Engineer: The target is a DUF5629 domain-containing protein from Pseudomonas: MSEPTTLLDTLGNSDMLEIDGLHAWQFDLVDGALRIECIDGRDRRVWQFSAEQVQQARAEADGSWRIDSDQGEHHLVCMEAFSGSNDDDEEDEDEAPEQA

The starting nanobody, numbered sequentially along its chain, is: QVQLVESGGALVQPGGSLRLSCAASGFISSISTMRWYRQAPGKEREWVAAILMRNGATTYEDSVKGRFTISRDDARNTVYLQMNSLKPEDTAVYYCAAWSRRPLGPRRIIMTPSHWGQGTQVTVSS

A model of the two together, with the target as the first chain:
Amino acid sequence: MSEPTTLLDTLGNSDMLEIDGLHAWQFDLVDGALRIECIDGRDRRVWQFSAEQVQQARAEADGSWRIDSDQGEHHLVCMEAFSGSNDDDEEDEDEAPEQA
Amino acid sequence: QVQLVESGGALVQPGGSLRLSCAASGFISSISTMRWYRQAPGKEREWVAAILMRNGATTYEDSVKGRFTISRDDARNTVYLQMNSLKPEDTAVYYCAAWSRRPLGPRRIIMTPSHWGQGTQVTVSS
């Protein structure tokens, strides 16, 4: 029986995020707090969520998340790099592959 | 460091097909996603497609779904964008870009754009 997956665990394995239908240009996870930056035309949009807000995020049936900021509820899609727990050491002819 | 070189841009007719290539060289093990962006004349650069390098999963901007396919050839360190059913609205300079995952200390991870190619021109003329 596995522990419930949290948003924090999901973010740790995510390679791309979408928030409210916008793909993230960048995201930053620091001690459980999340910052997401999107570029929307000429505008830079930034969302910041405290560690508590990340902790309180709720999973949706489709694998997405609802997360609250001070300004309301947001819909977050996290695209994970893998569905399992393994870090594949799939070395190929690349220079200096570094899978620890 | 990583270098990205796009190729394959051309002039094509509406309804035509074209395959873009993005060859990556240098230290590429830290790349988490490869993405294609495009910039039409007078417009801002916009996202087109992405491939997650660890598992090959793909995602697309809505206007290109079903017409464009991103793929990769790990042996050649190359990512492709197959573009079918091209429309005049697809005219743009296409850029490939690498996003890197950076552990920057205790409990800190940044996913951030790290490298861009120079771009390749695609023109779909009616």

Analyst: All structures and mutation effects here are computed predictions, not measurements.

Engineer: Binder R54, in CDR2, rests against target A81 and F82. What happens to predicted affinity with R54N?

Analyst: It holds steady, so the starting design remains the reference. Asparagine keeps the A81 contact and loses F82, which suggests that touching F82 contributes little.

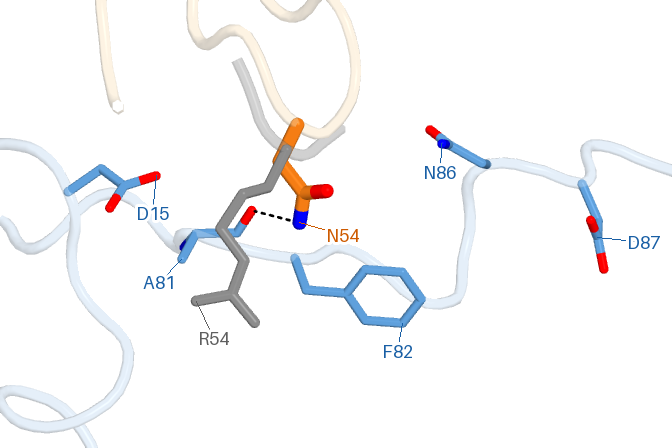
R54N near target D15, A81 and F82, with the old side chain gray, the new one orange and target residues blue. Each close-up shows one of several predicted models, with close polar atoms joined by dashes; the text counts only contacts that most of the models share.

Engineer: In CDR3, W99 lies against target W25 and hydrogen-bonds to its backbone. Should W99P go into affinity maturation?

Analyst: No, it is predicted to undermine binding severely. The design has no reliable bound arrangement. Proline removes the aromatic surface and hydrogen-bond donor, and may also distort the loop.

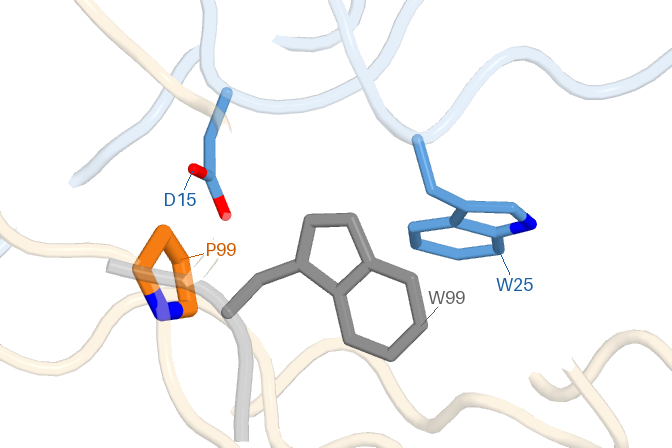
W99P with target D15 and W25.

Engineer: P113, later in CDR3, also touches target W25. Is binding impaired by P113M?

Analyst: No, predicted binding is preserved, and the reference stays. Methionine still meets W25. The binder shifts, bringing its L52 to target E80 and its R54 to target N13 and D15, with no apparent net benefit.

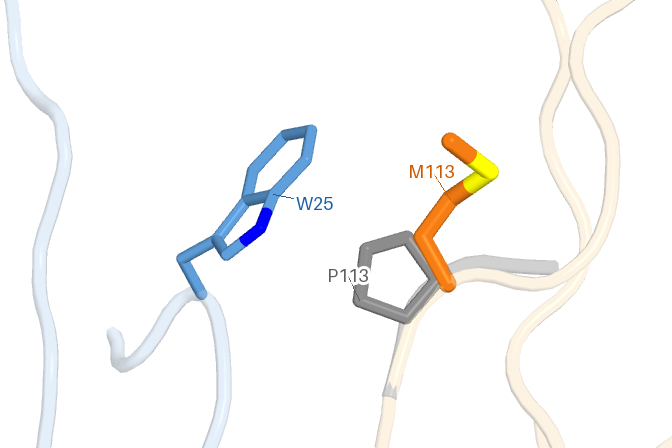
P113M beside target W25, with the old binder laid onto the new pose.

Engineer: Its neighbour T112 touches and hydrogen-bonds to target Q26. Is T112Q tighter, looser or the same?

Analyst: About the same in the prediction, so threonine stays. Glutamine contacts Q26 without the hydrogen bond, while binder R54 gains polar links to target N13 and D15. These changes may offset each other.

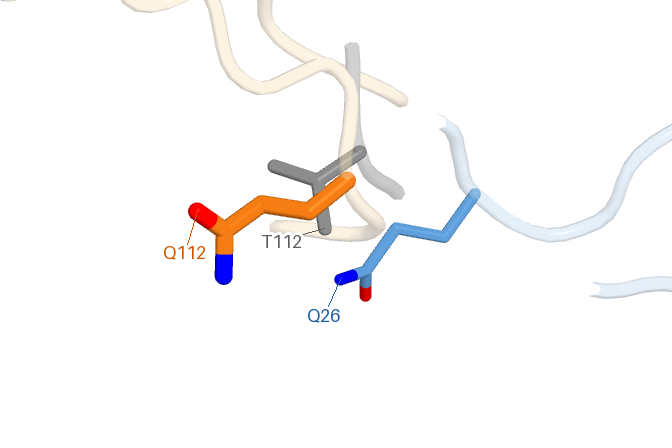
T112Q beside target Q26.

Engineer: I109 in CDR3 makes a backbone-to-backbone hydrogen bond with target L29. Does I109L weaken binding?

Analyst: No, it strengthens predicted binding, and this design becomes the reference. Leucine keeps that bond and also nestles against target G12 and L29, probably because branching farther from the backbone suits this spot. Elsewhere, binder R54 gains a salt bridge to target D15, and binder T59 a hydrogen bond to target H23.

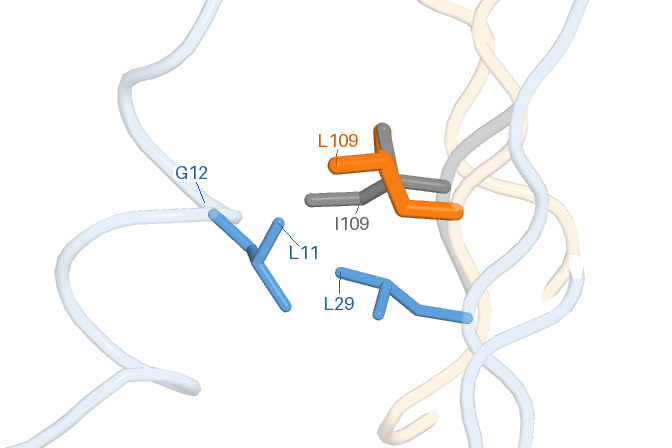
I109L among target L11, G12 and L29.

Engineer: M111, in the same loop, touches target D15 and F27 and pairs with the F27 backbone. What happens to affinity with M111I?

Analyst: Predicted affinity rises sharply, making this the new reference. Isoleucine keeps the F27 packing and backbone bond but leaves D15. The binder repositions, and its S32 loses a hydrogen bond to D15. A compact, beta-branched side chain may favor the extended shape needed for backbone pairing.

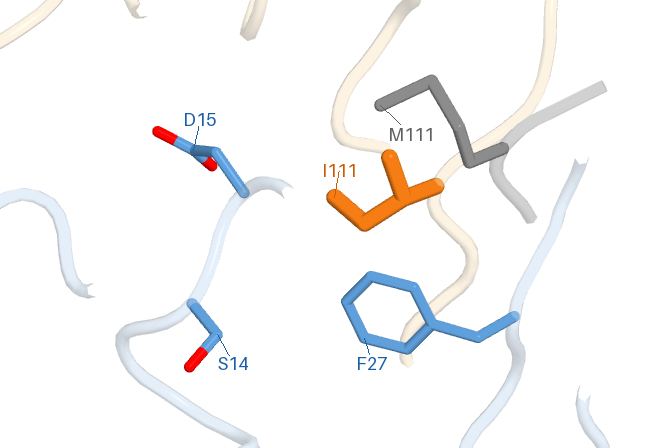
M111I with target S14, D15 and F27.

Engineer: S32, in CDR1, still touches target D15. Should S32A go into affinity maturation?

Analyst: It is optional, since modelled binding seems unaffected, and the reference keeps serine. Alanine also touches D15, so the hydroxyl looks dispensable.

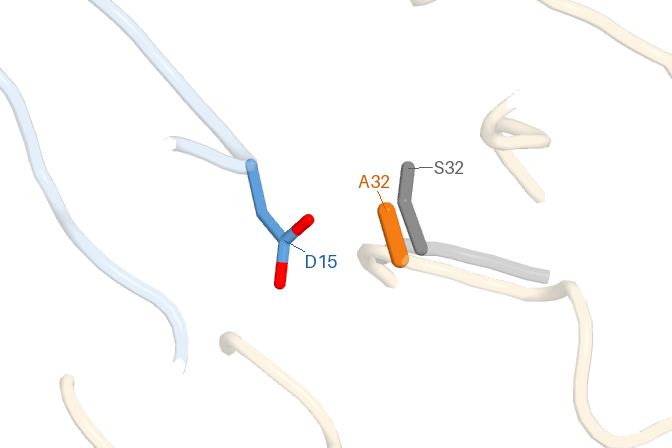
S32A beside target D15.

Engineer: R108 in CDR3 leans on target V30. Is binding impaired by R108Y?

Analyst: Not at all. Predicted binding is enhanced, and the mutation joins the reference. Tyrosine covers target V30 and D31, while binder R107 gains hydrogen bonds to the backbone of target D31 and G32. The ring may help seat CDR3 on this target loop, outweighing packing lost at binder I110 and T112.

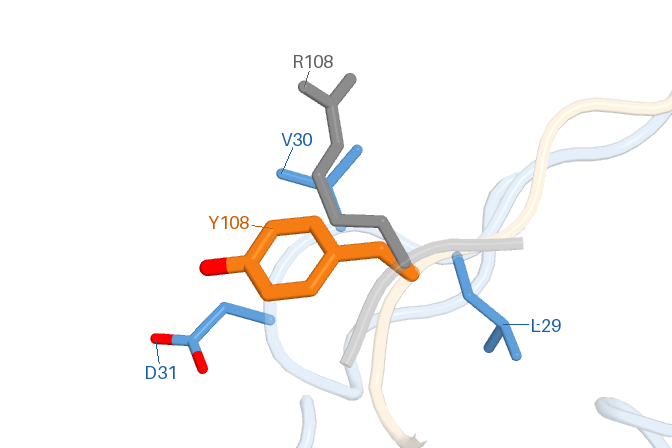
R108Y with target L29, V30 and D31.

Engineer: Binder I111 sits against target F27 and pairs with its backbone. What is the verdict on I111N: tighter, looser or the same?

Analyst: Much looser by prediction, with no dependable placement of the binder. Asparagine is similar in size but polar, so it is probably a poor partner for the phenylalanine.

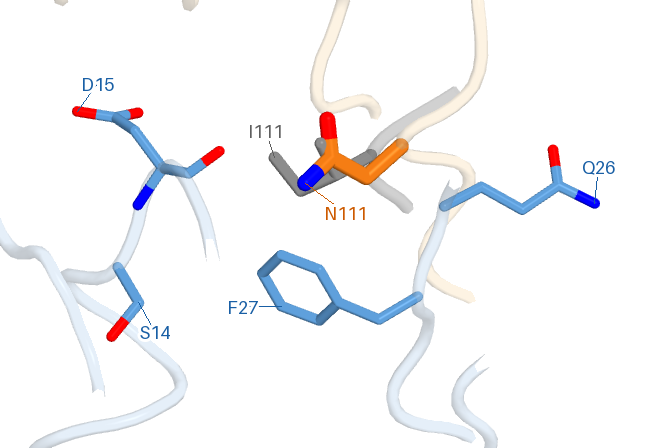
I111N laid onto the earlier design's pose, near target S14, D15, Q26 and F27.

Engineer: R101 in CDR3 forms a salt bridge with target D15 and hydrogen-bonds to the backbone of target G12 and S14. Does R101N weaken binding?

Analyst: Yes, the predicted loss is large, and no convincing complex emerges. Asparagine has no positive charge and probably cannot span those partners.

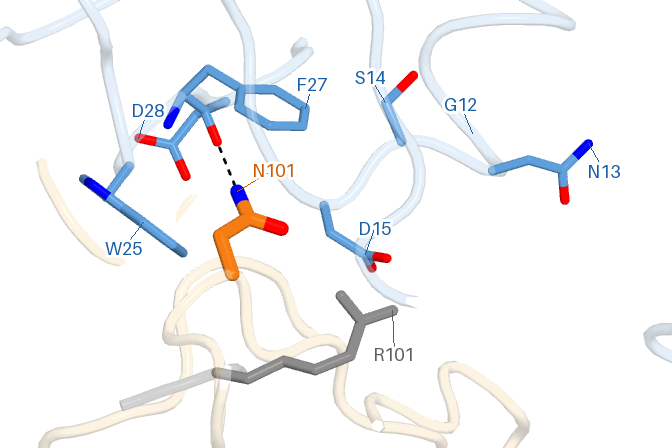
R101N with target G12, N13, S14 and D15.

Engineer: N55 in CDR2 touches target A81 and hydrogen-bonds to the backbone there and at E80. What happens to affinity with N55I?

Analyst: Computed affinity falls steeply. Isoleucine finds no lasting contact, the binder shifts, and its L52, R54 and T59 each lose an interaction. The amide likely pins CDR2 to the target backbone, which a hydrocarbon side chain cannot do.

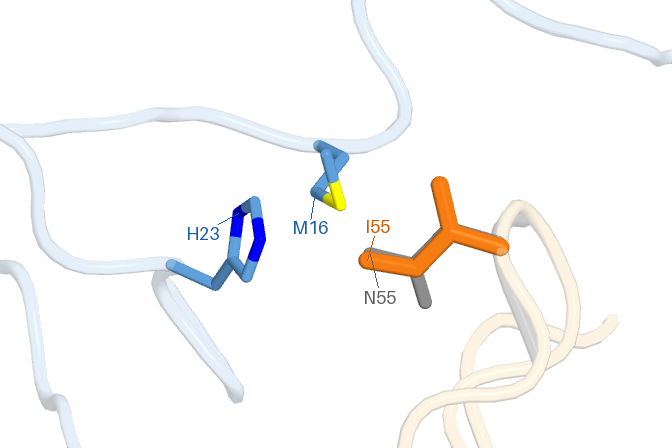
N55I with target M16 and H23, the old binder laid onto the new pose.

Engineer: Binder L109 now contacts target G12, F27 and L29, with a backbone bond to L29. Should L109H go into affinity maturation?

Analyst: No, it is expected to undermine binding badly. Histidine keeps those contacts and adds hydrogen bonds to the backbone of target L11, G12 and S14. However, the pose moves, and binder R54, N55 and R101 lose bonds to the target backbone. A polar ring here may disturb more than its own bonds repay.

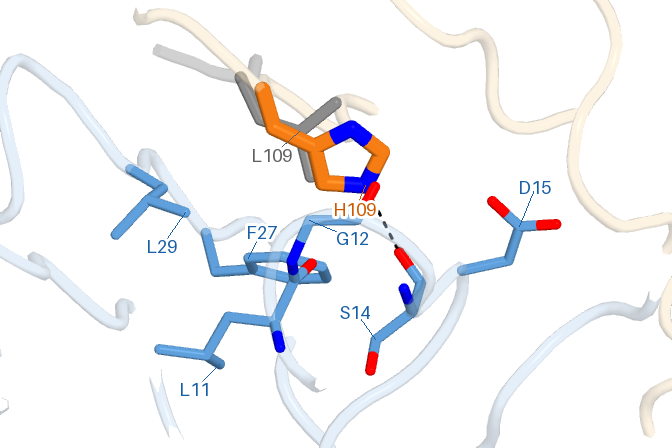
L109H among target L11, G12, S14, F27 and L29.

Engineer: Back at binder I111, with its packing and backbone bond to target F27, is binding impaired by reverting with I111M?

Analyst: Yes, predicted binding is heavily impaired. Methionine touches target D15 and F27, but the F27 backbone pairing gives way to bonds with target Q26 and D28. The binder shifts, and its L109 leaves target G12. Hydrophobicity alone seems insufficient without isoleucine's shape.

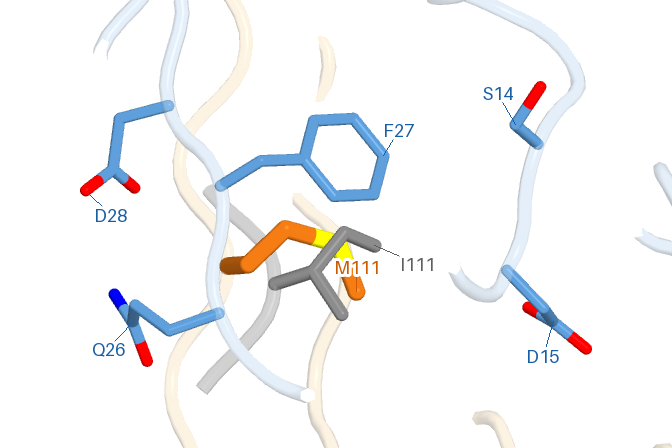
I111M with target D15, Q26, F27 and D28.

Engineer: Binder R101 links target G12, S14 and D15. Is R101T tighter, looser or the same?

Analyst: Far looser, as modelled, and the bound position becomes uncertain. Threonine, like asparagine, is short and neutral, which supports the idea that this site needs reach, charge or both.

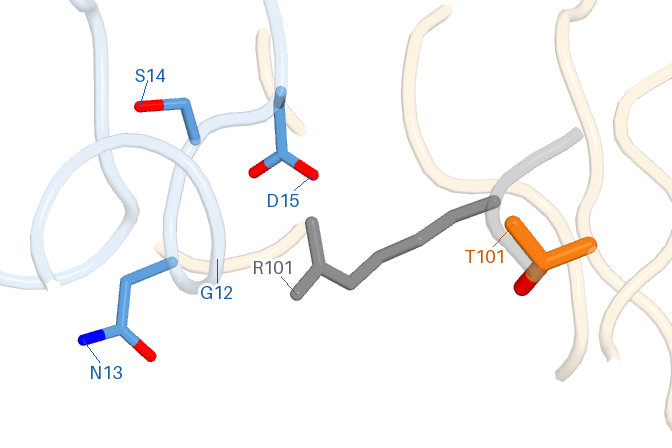
R101T laid onto the earlier design's pose, with target G12, N13, S14 and D15.

Engineer: Binder S32 lies against target D15. Does S32T weaken binding?

Analyst: Yes, greatly, according to the prediction. Threonine still touches D15, but the binder moves, its N55 parts from target A81, and its R54 loses the bond to target N13. Since alanine is tolerated, the likely problem is the extra bulk of a branched side chain.

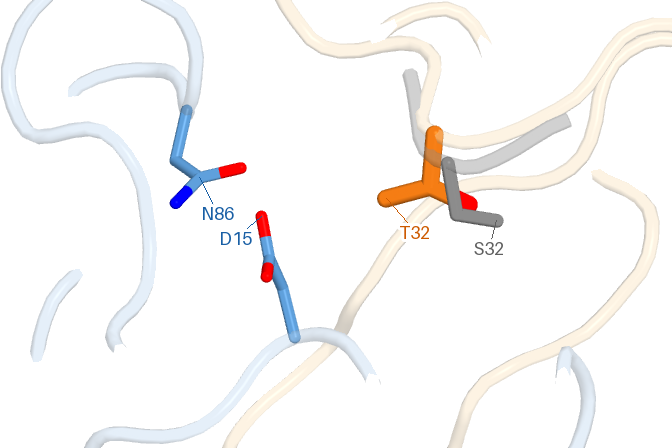
S32T near target D15 and N86, with the old binder laid onto the new pose.

Engineer: Binder L109 fits against target G12, F27 and L29. What happens to affinity with L109A?

Analyst: Predicted affinity drops a long way, leaving no trustworthy pose. Alanine could still offer the backbone bond, so the loss probably reflects the missing hydrophobic bulk.

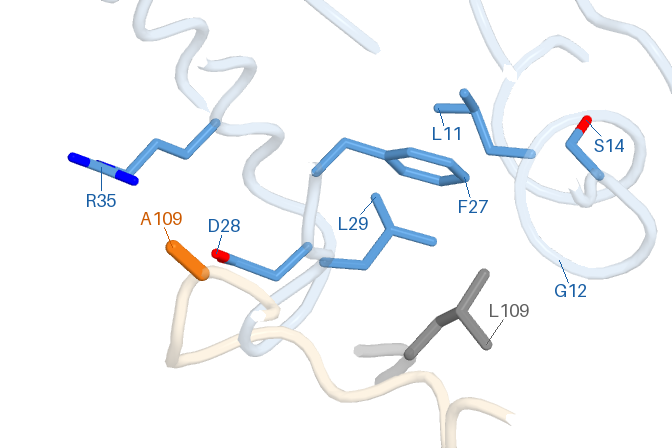
L109A laid onto the earlier design's pose, near target L11, G12, F27 and L29.

Engineer: The binder's R35, in CDR1, touches target M16 and hydrogen-bonds to the backbone of target A24. Should R35K go into affinity maturation?

Analyst: No, it lowers predicted binding. Lysine keeps the A24 bond but trades M16 for contact and a hydrogen bond with target H23. Binder W47 also loses M16. With charge unchanged, arginine's longer, flatter shape may be what matters.

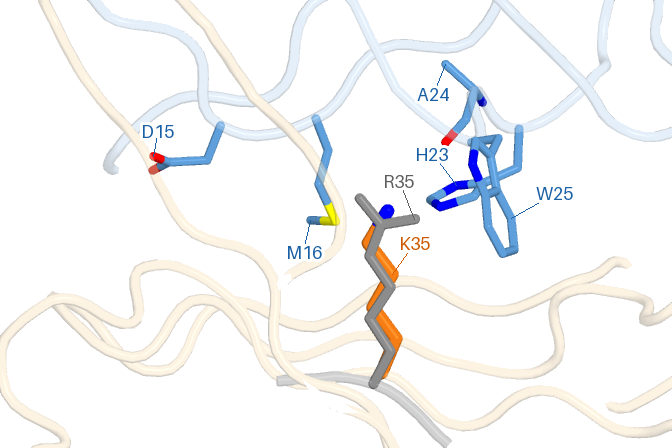
R35K with target M16, H23 and A24.

Engineer: In this reference, binder R54 has a salt bridge to target D15, a hydrogen bond to the N13 backbone and contact with A81. Is binding impaired by R54F?

Analyst: Yes, severely in the prediction. Phenylalanine settles on target M16, M79 and E80, the pose changes, and binder N55 loses its bonds to the target backbone. R54N is neutral in the starting design, so the ring displacing CDR2 may matter as much as the lost charge.

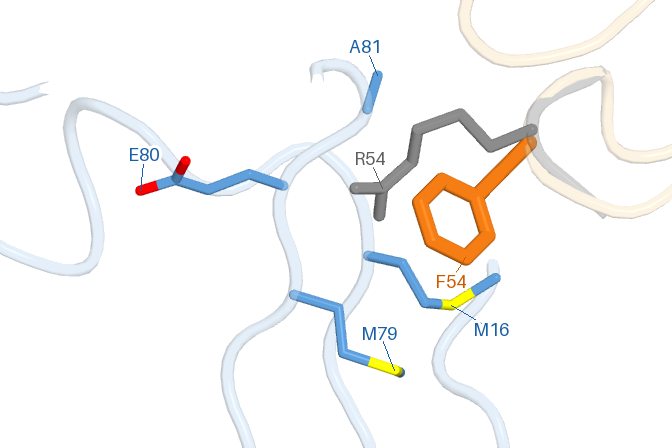
R54F with target M16, M79, E80 and A81, the old binder laid onto the new pose.

Engineer: L52 in CDR2 contacts target D15 and M79. What is the verdict on L52W: tighter, looser or the same?

Analyst: Predicted binding is much looser. Tryptophan hydrogen-bonds to D15 and spreads onto target M16, E80 and A81 as well. But binder R54 loses its links to target N13 and D15, and binder R35 swaps hydrogen-bond partners. The large ring probably crowds its neighbours.

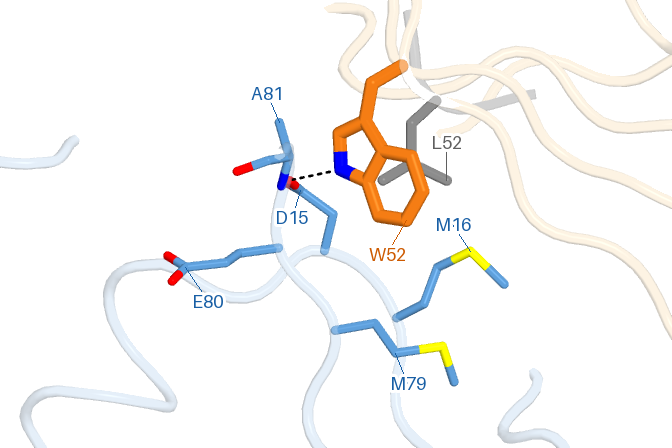
L52W among target D15, M16, M79, E80 and A81.

Engineer: Which design ranks highest overall?

Analyst: The one carrying I109L, M111I and R108Y, which has a confidently modelled interface and is predicted to bind far better than the start: QVQLVESGGALVQPGGSLRLSCAASGFISSISTMRWYRQAPGKEREWVAAILMRNGATTYEDSVKGRFTISRDDARNTVYLQMNSLKPEDTAVYYCAAWSRRPLGPRYLIITPSHWGQGTQVTVSS

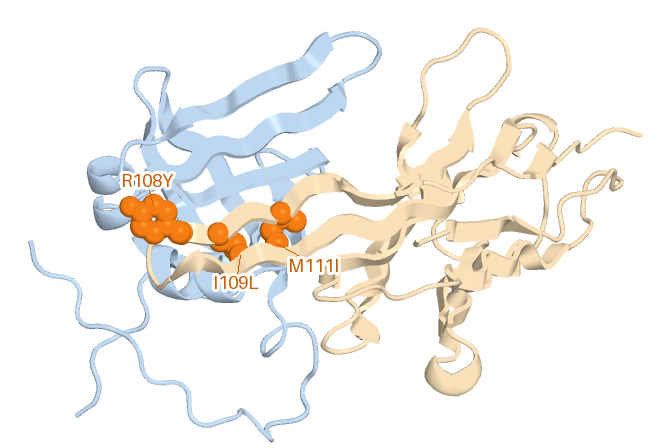
The whole final complex, target pale blue and binder pale orange, with side chains that differ from the start as orange spheres.

Engineer: What does this target want from a binder?

Analyst: The predictions favor a CDR3 that pairs with the target backbone at F27 and L29 and carries well-fitted side chains: leucine at 109, isoleucine at 111, and tyrosine at 108 over target V30 and D31. They also favor keeping binder W99 against target W25, and binder R101 at target G12, S14 and D15.

Outside CDR3, they favor binder N55 bonding to the target backbone at E80 and A81, arginine over lysine at 35, and a small residue at 32. The mutations tried at binder 112 and 113 make little difference.

They disfavor polar residues at 109 and 111, alanine at 109, methionine at 111, proline at 99, short neutral replacements at 101, and large aromatics at 52 and 54. Extra contacts at one position tend to be a poor trade when they cost the surrounding hydrogen bonds.